Student: The target is UPF0178 protein RBAM_023530 from Bacillus velezensis: MEGWRISLLNEKEKTIFVDADACPVKEEIMLIASQVSVRVIFVASFEHYQLSRSKDENWVYVDPHKEAADLYIANHVRSGDVVVTQDIGLASLLLNRNIAVLSERGRSYTEDTIDFALMSRHMSGKMRRSGIHSKGPKKLNKEDRNRFVTLLKKILSNDEGISNQNIE

The starting minibinder is: MSPEERQRRIRELEERQARLRREYAPLQEEQQRLEREIGRIRQENPPGDPEAERRIRELRRRIAVLKEQKERILQAYHRIYQEVKALRA

Computed backbone of the complex, before any changes:
Amino acid sequence: MEGWRISLLNEKEKTIFVDADACPVKEEIMLIASQVSVRVIFVASFEHYQLSRSKDENWVYVDPHKEAADLYIANHVRSGDVVVTQDIGLASLLLNRNIAVLSERGRSYTEDTIDFALMSRHMSGKMRRSGIHSKGPKKLNKEDRNRFVTLLKKILSNDEGISNQNIE
Amino acid sequence: MSPEERQRRIRELEERQARLRREYAPLQEEQQRLEREIGRIRQENPPGDPEAERRIRELRRRIAVLKEQKERILQAYHRIYQEVKALRA
Repeated sequence: MEGWRISLLNEKEKTIFVDADACPVKEEIMLIASQVSVRVIFVASFEHYQLSRSKDENWVYVDPHKEAADLYIANHVRSGDVVVTQDIGLASLLLNRNIAVLSERGRSYTEDTIDFALMSRHMSGKMRRSGIHSKGPKKLNKEDRNRFVTLLKKILSNDEGISNQNIE
Repeated sequence: MSPEERQRRIRELEERQARLRREYAPLQEEQQRLEREIGRIRQENPPGDPEAERRIRELRRRIAVLKEQKERILQAYHRIYQEVKALRA
């Protein structure tokens, strides 16, 4: 009767969900995912369907409303998964679900960084109404891409590092 | 083509796009259901169990069919999208 025991750390493959309507780091994500055997799902609206795609890419298409991608990701992500997005609202929805949420610029969303981002958005709106122009986001540069790659690799190694972690 | 004919054609094409989106959604949901079942089988069985692997292969074949159906819908949608774009230009 004693045969199979339930592992407390039943390892499932992590999935990286990508809000892909304008994700400039797809190549970086696919390269990293091939190195560590994680599953990647790109979520985009039907308006962004492209005929030419890599044969190894998994795409899910959703209604062309902005919130549809967020809802798909929120409803399908599970504890231990990773989400790549620029959407503060989605990041806020995922905060307490053991999900690593990061931006394409290599920044993790935490409670503190989300509070700061929400405050920055409020101040930008206030500046525009008073005629002060805040800068829009800049194009991704090589430093942004390197920071993103470094962060994603660190997050994906944490499952192994958690068992041996807290040395440094 | 008259402006009225153009607008009527655009509405017809957009209705076809909406039907395609409605056809796509249940295929994606069924694919996800099958993927979760594969995960459950792996959790409940020893690695390499022959019966579990046979069940997983069957589910994967069904997923492949769903993926082909989804791709045909996406291609039809894209052709319509290009036609609407051209009519609006």

Tutor: None of these binders has been made or tested, so every structure and outcome is a prediction.

Student: What does Pro46Glu+His78Phe do? The binder's Pro46 is in a loop without lasting target contact, and His78, on helix 2, touches target Tyr49.

Tutor: By the model, this variant is less likely to bind, so the start remains the incumbent. Phe78 touches target Tyr49 and Leu51, while Glu46 finds no steady partner. Neither swap can be blamed individually.

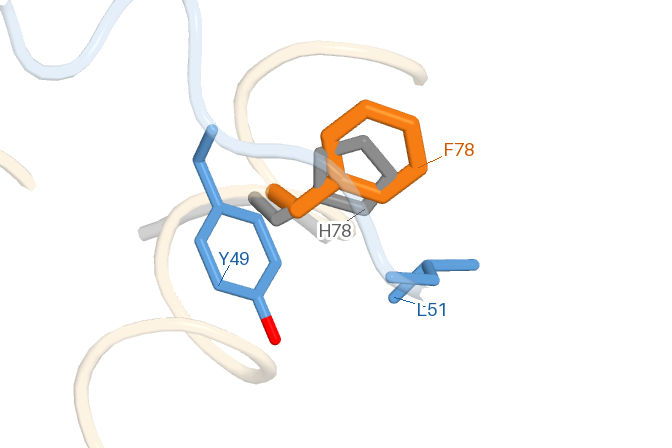
His78Phe beside target Tyr49 and Leu51, with the old side chain gray, the new one orange and target residues blue. Each close-up shows one of several predicted models, with close polar atoms joined by dashes; only those that persist from model to model count as bonds in the text.

Student: And Gln32Trp, on helix 1? The glutamine hydrogen-bonds to target Tyr72 and rests against His76.

Tutor: Binding is predicted to be more likely, and this becomes the incumbent. Trp32 keeps both contacts and adds target Phe17, Arg39 and Ile41. Its broad ring probably covers nonpolar surface that glutamine leaves exposed.

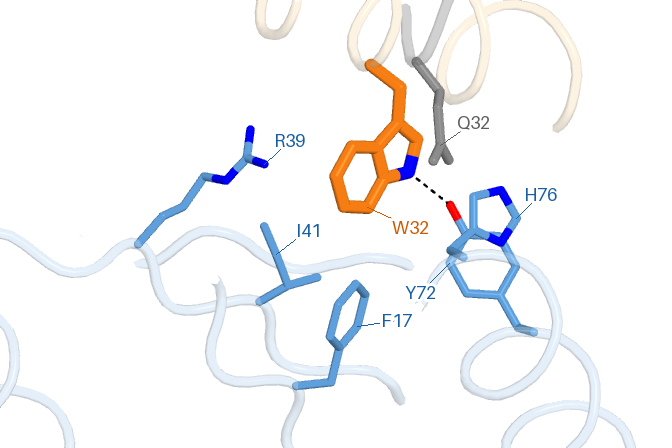
Gln32Trp with target Phe17, Arg39, Ile41, Tyr72 and His76.

Student: One turn earlier, the binder's Gln28 touches target Val60. What about Gln28Phe?

Tutor: The model finds it far less likely to bind. No reliable pose emerges, so crowding by the rigid ring is only a guess.

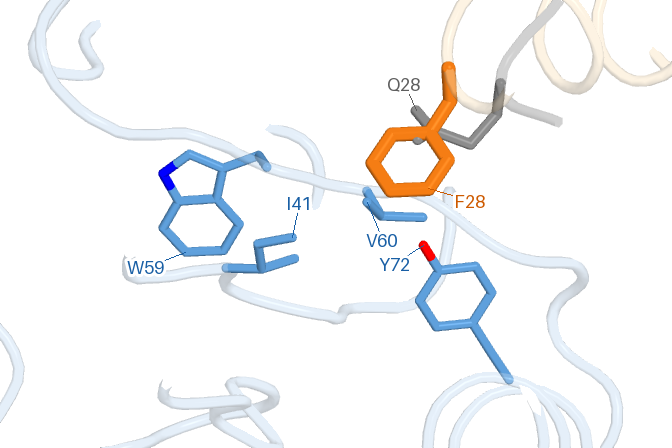
Gln28Phe with target Ile41, Trp59, Val60 and Tyr72.

Student: How does His78Leu fare, where histidine meets target Tyr49?

Tutor: Predicted binding becomes much less likely. Leu78 still touches that tyrosine, but binder Glu71 loses its salt bridge to target Arg53. A flat ring may suit position 78 better than a branched chain.

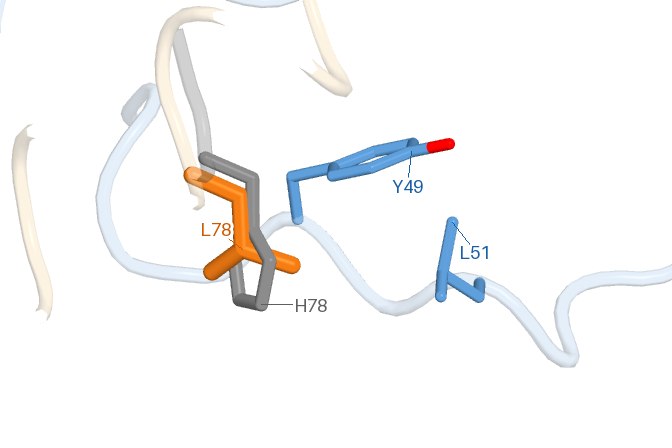
His78Leu with target Tyr49 and Leu51.

Student: On helix 2, Leu74 nestles against target Phe46, Tyr49 and Tyr61. What happens with Leu74Phe?

Tutor: The computed chance of binding drops sharply. Phe74 meets the same rings, but binder Arg21 and Glu71 stop packing against target Pro64 and Tyr49, respectively. The extra bulk may nudge the helices out of place.

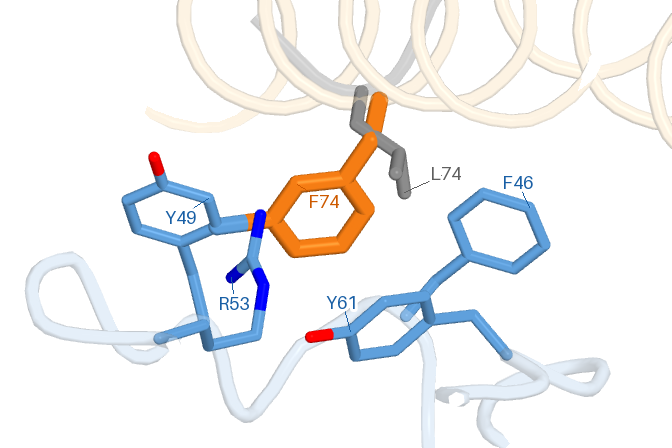
Leu74Phe with target Phe46, Tyr49, Arg53 and Tyr61.

Student: What of Trp32Tyr? The tryptophan spans target Phe17, Arg39, Ile41 and His76 and hydrogen-bonds to Tyr72.

Tutor: It is about as likely to bind, by the model, and Trp32 stays. Of those partners, Tyr32 retains only His76. New contacts from binder Gln43 to the target's N-terminal stretch might compensate, though that is uncertain.

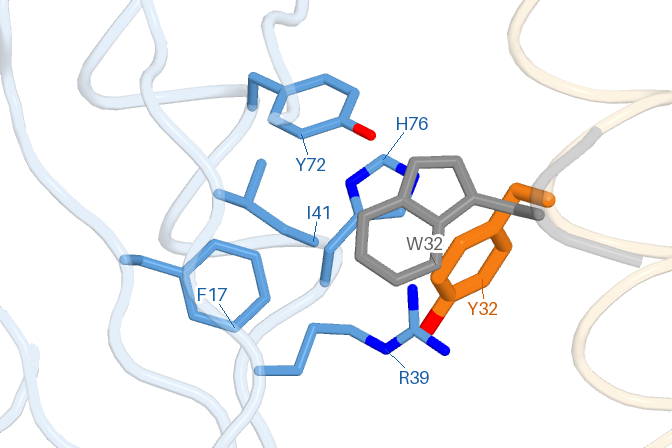
Trp32Tyr with target Phe17, Arg39, Ile41, Tyr72 and His76.

Student: And Leu74Ala, replacing the leucine among target Phe46, Tyr49 and Tyr61?

Tutor: The prediction hardly moves, so leucine remains. Ala74 still reaches target Tyr49 and Tyr61, though not Phe46. This position seems to tolerate shrinking better than growing.

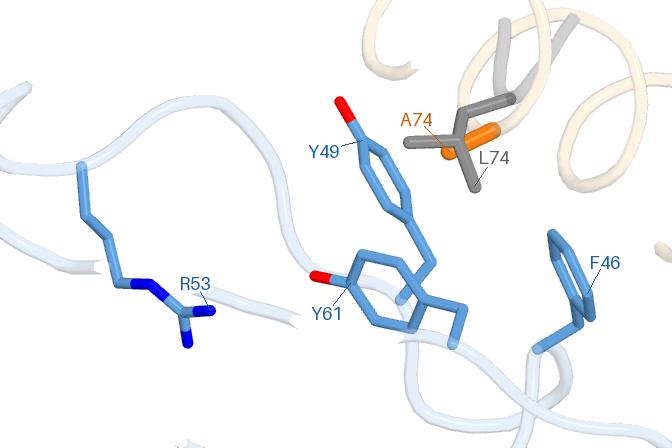
Leu74Ala with target Phe46, Tyr49, Arg53 and Tyr61.

Student: What about Gln75Leu+Tyr81Phe, both on helix 2? Gln75 touches target Leu51, and Tyr81 touches target Glu47.

Tutor: This variant is more likely to bind, by the model, and takes over as incumbent. Leu75 lies against target Tyr49, Phe81 stays on target Glu47, and binder Gln28 gains a hydrogen bond to target Tyr72. Nonpolar packing against the Tyr49 ring may help, but the swaps share the credit.

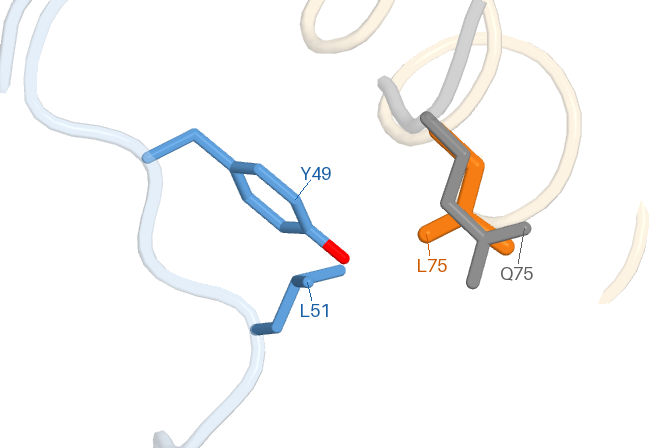
Gln75Leu with target Tyr49 and Leu51.

Student: How about Arg21Tyr+Gln28Leu, on helix 1? Arg21 forms a salt bridge with target Asp63 and touches Phe46 and Pro64; Gln28 contacts target Val60 and Tyr72.

Tutor: Modelled binding is far less likely, with no dependable pose to inspect. Removing a salt bridge and a hydrogen bond could explain it, though either swap might be responsible.

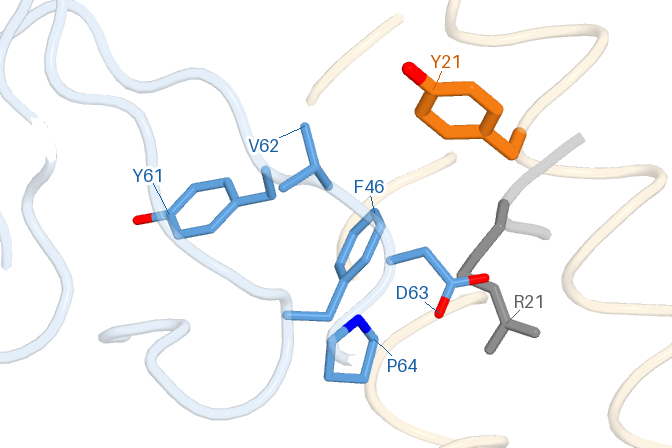
Arg21Tyr with target Phe46, Tyr61, Asp63 and Pro64.

Student: The binder's Glu35, on helix 1, pairs its charge with target Arg39. What does Glu35Gln do?

Tutor: It leaves the predicted likelihood about level, and the incumbent stands. Neutral Gln35 only grazes that arginine, suggesting the salt bridge is dispensable, although new backbone hydrogen bonds to target Asn10 may mask a cost.

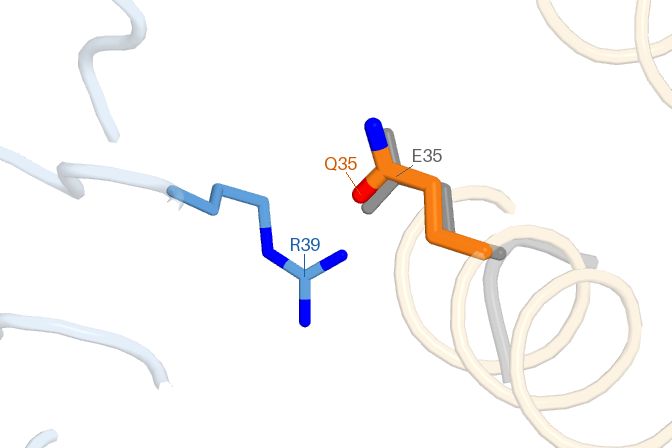
Glu35Gln with target Arg39.

Student: And Phe81Leu, where the ring leans on target Glu47?

Tutor: The model rates it less likely to bind. Leu81 keeps that contact, but binder His78 leaves target Tyr49, and binder Trp32 leaves target His76. The ring may help seat the wider interface.

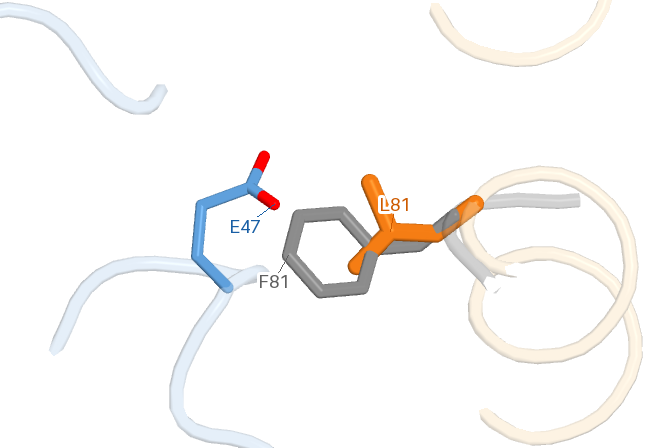
Phe81Leu with target Glu47.

Student: On helix 2, Tyr77 sits against target Phe46. What follows from Tyr77Ile?

Tutor: A steep fall in the computed chance of binding. Ile77 still touches that phenylalanine, but binder Arg21 loses its packing against target Asp63 and Pro64. A short, branched chain probably cannot replace ring-to-ring contact here.

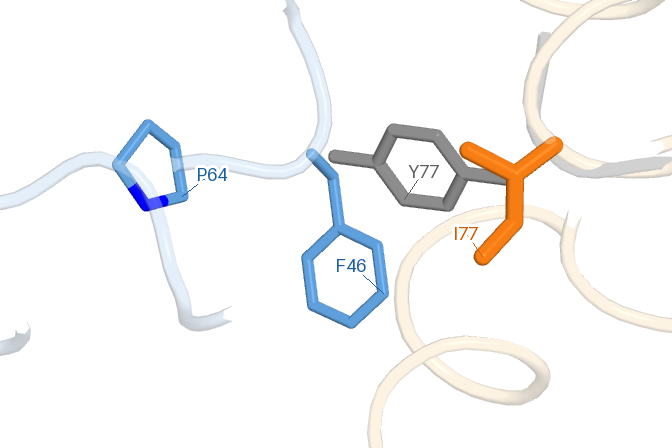
Tyr77Ile with target Phe46 and Pro64.

Student: What about Arg36Tyr+His78Trp? Arg36, on helix 1, lies near the similarly charged target Arg78, while binder His78 touches target Tyr49.

Tutor: Binding is predicted to be about equally likely, so neither swap is kept. Tyr36 just brushes target Arg78, and Trp78 covers target Tyr49 and Leu51. Binder Leu75 comes off Tyr49, perhaps offsetting any gain.

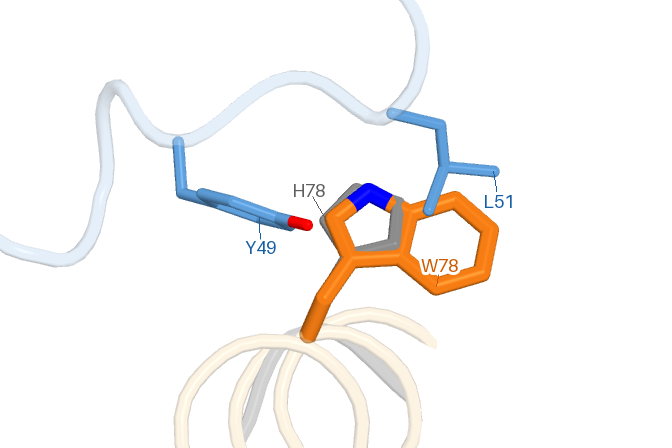
His78Trp with target Tyr49 and Leu51.

Student: In the incumbent, Glu29 on helix 1 hydrogen-bonds to target His76. How does Glu29Asn do?

Tutor: It is less likely to bind, by the model. Asn29 holds no lasting target contact, plausibly because it is shorter and lacks the charge that suits a histidine partner.

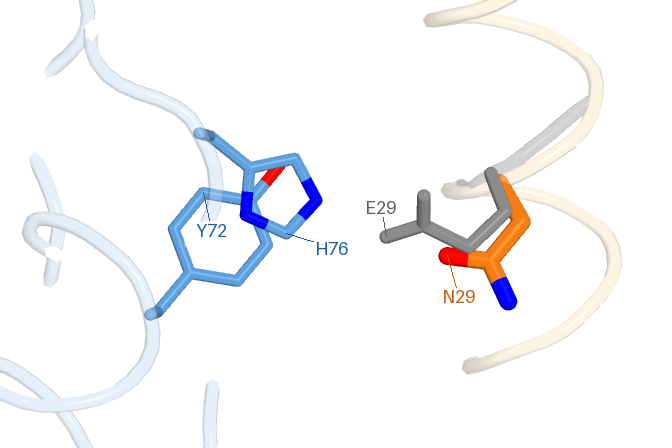
Glu29Asn with target Tyr72 and His76.

Student: And Glu71Leu, on helix 2? The glutamate hydrogen-bonds to target Tyr49.

Tutor: That makes predicted binding far less likely. Leu71 scarcely reaches the tyrosine, binder Leu75 loses it too, and binder Tyr24 loses its hydrogen bond to the backbone of target Tyr61. Glutamate may hold Tyr49 in place for neighbouring side chains, through a bond leucine cannot make.

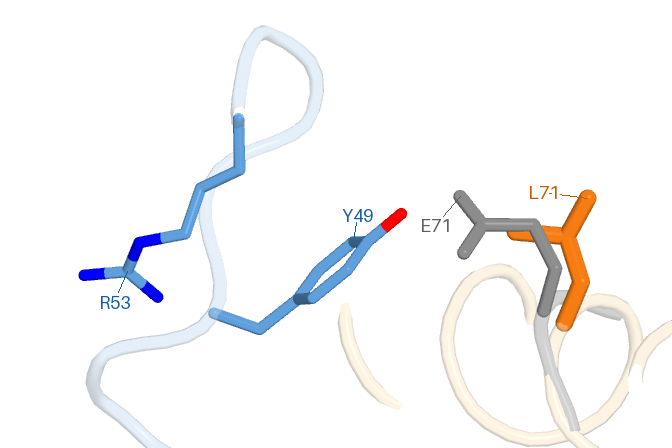
Glu71Leu with target Tyr49 and Arg53.

Student: Pro26, within helix 1, has no persistent target partner. What does Pro26Val do?

Tutor: The model finds it slightly more likely to bind, making it the incumbent. Val26 has no steady partner either, so contacts don't explain the gain. Replacing proline may regularize the helix by restoring a backbone hydrogen bond.

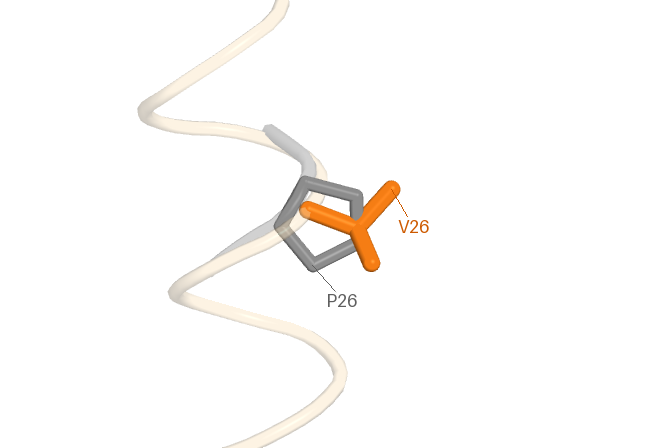
Pro26Val, with no target residue close enough to draw.

Student: What about Tyr77Met+Phe81Ala? Those rings touch target Phe46 and Glu47, respectively.

Tutor: Binding becomes much less likely in the model, and no trustworthy pose appears. That fits the earlier costs of replacing each ring separately, though these swaps' shares are unknown.

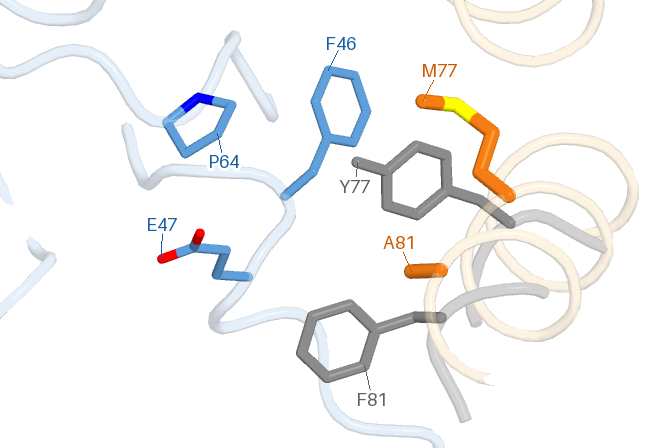
Tyr77Met+Phe81Ala with target Phe46, Glu47 and Pro64.

Student: And Asn45Phe, at a binder loop residue without stable target contact?

Tutor: The predicted likelihood is essentially unchanged, and the incumbent holds. Phe45 skims target Trp4 and Leu8, probably too lightly to matter.

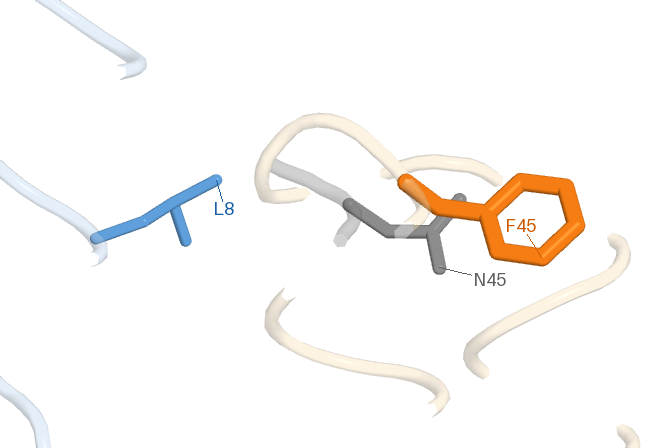
Asn45Phe with target Leu8.

Student: Which design comes out best overall?

Tutor: The one carrying Pro26Val+Gln32Trp+Gln75Leu+Tyr81Phe. It has a confidently predicted interface and, by the model, is far more likely to bind than the start.

Its sequence is: MSPEERQRRIRELEERQARLRREYAVLQEEQWRLEREIGRIRQENPPGDPEAERRIRELRRRIAVLKEQKERILLAYHRIFQEVKALRA

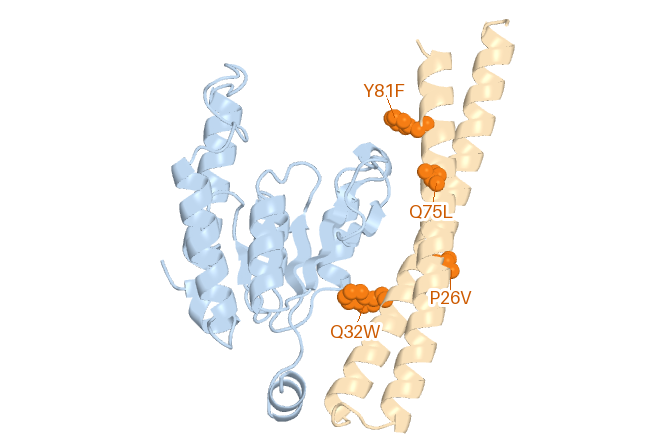
The final complex, with the target pale blue, the binder pale orange and side chains that differ from the start as orange spheres.

Student: So what does this target want from a binder?

Tutor: The predictions favor rings and nonpolar side chains against two target patches. At Phe17, Ile41 and His76, they favor binder Trp32, with tyrosine about as good. Around target Phe46, Glu47, Tyr49 and Tyr61, they favor binder rings at 77, 78 and 81 and leucine or alanine at 74. Leu75 is supported only together with Phe81, and binder Tyr24 contacts this patch but is never varied.

Polar partners appear to matter too: binder Glu29 for target His76, Glu71 for target Tyr49 and Arg53, and, less certainly, Gln28 for target Tyr72 and Arg21 for target Asp63. The binder's charge at 35 looks optional, and valine is slightly preferred to proline at 26. The predictions argue against phenylalanine at 28 or 74, leucine at 71, asparagine at 29, and trading the rings at 77, 78 or 81 for aliphatic chains.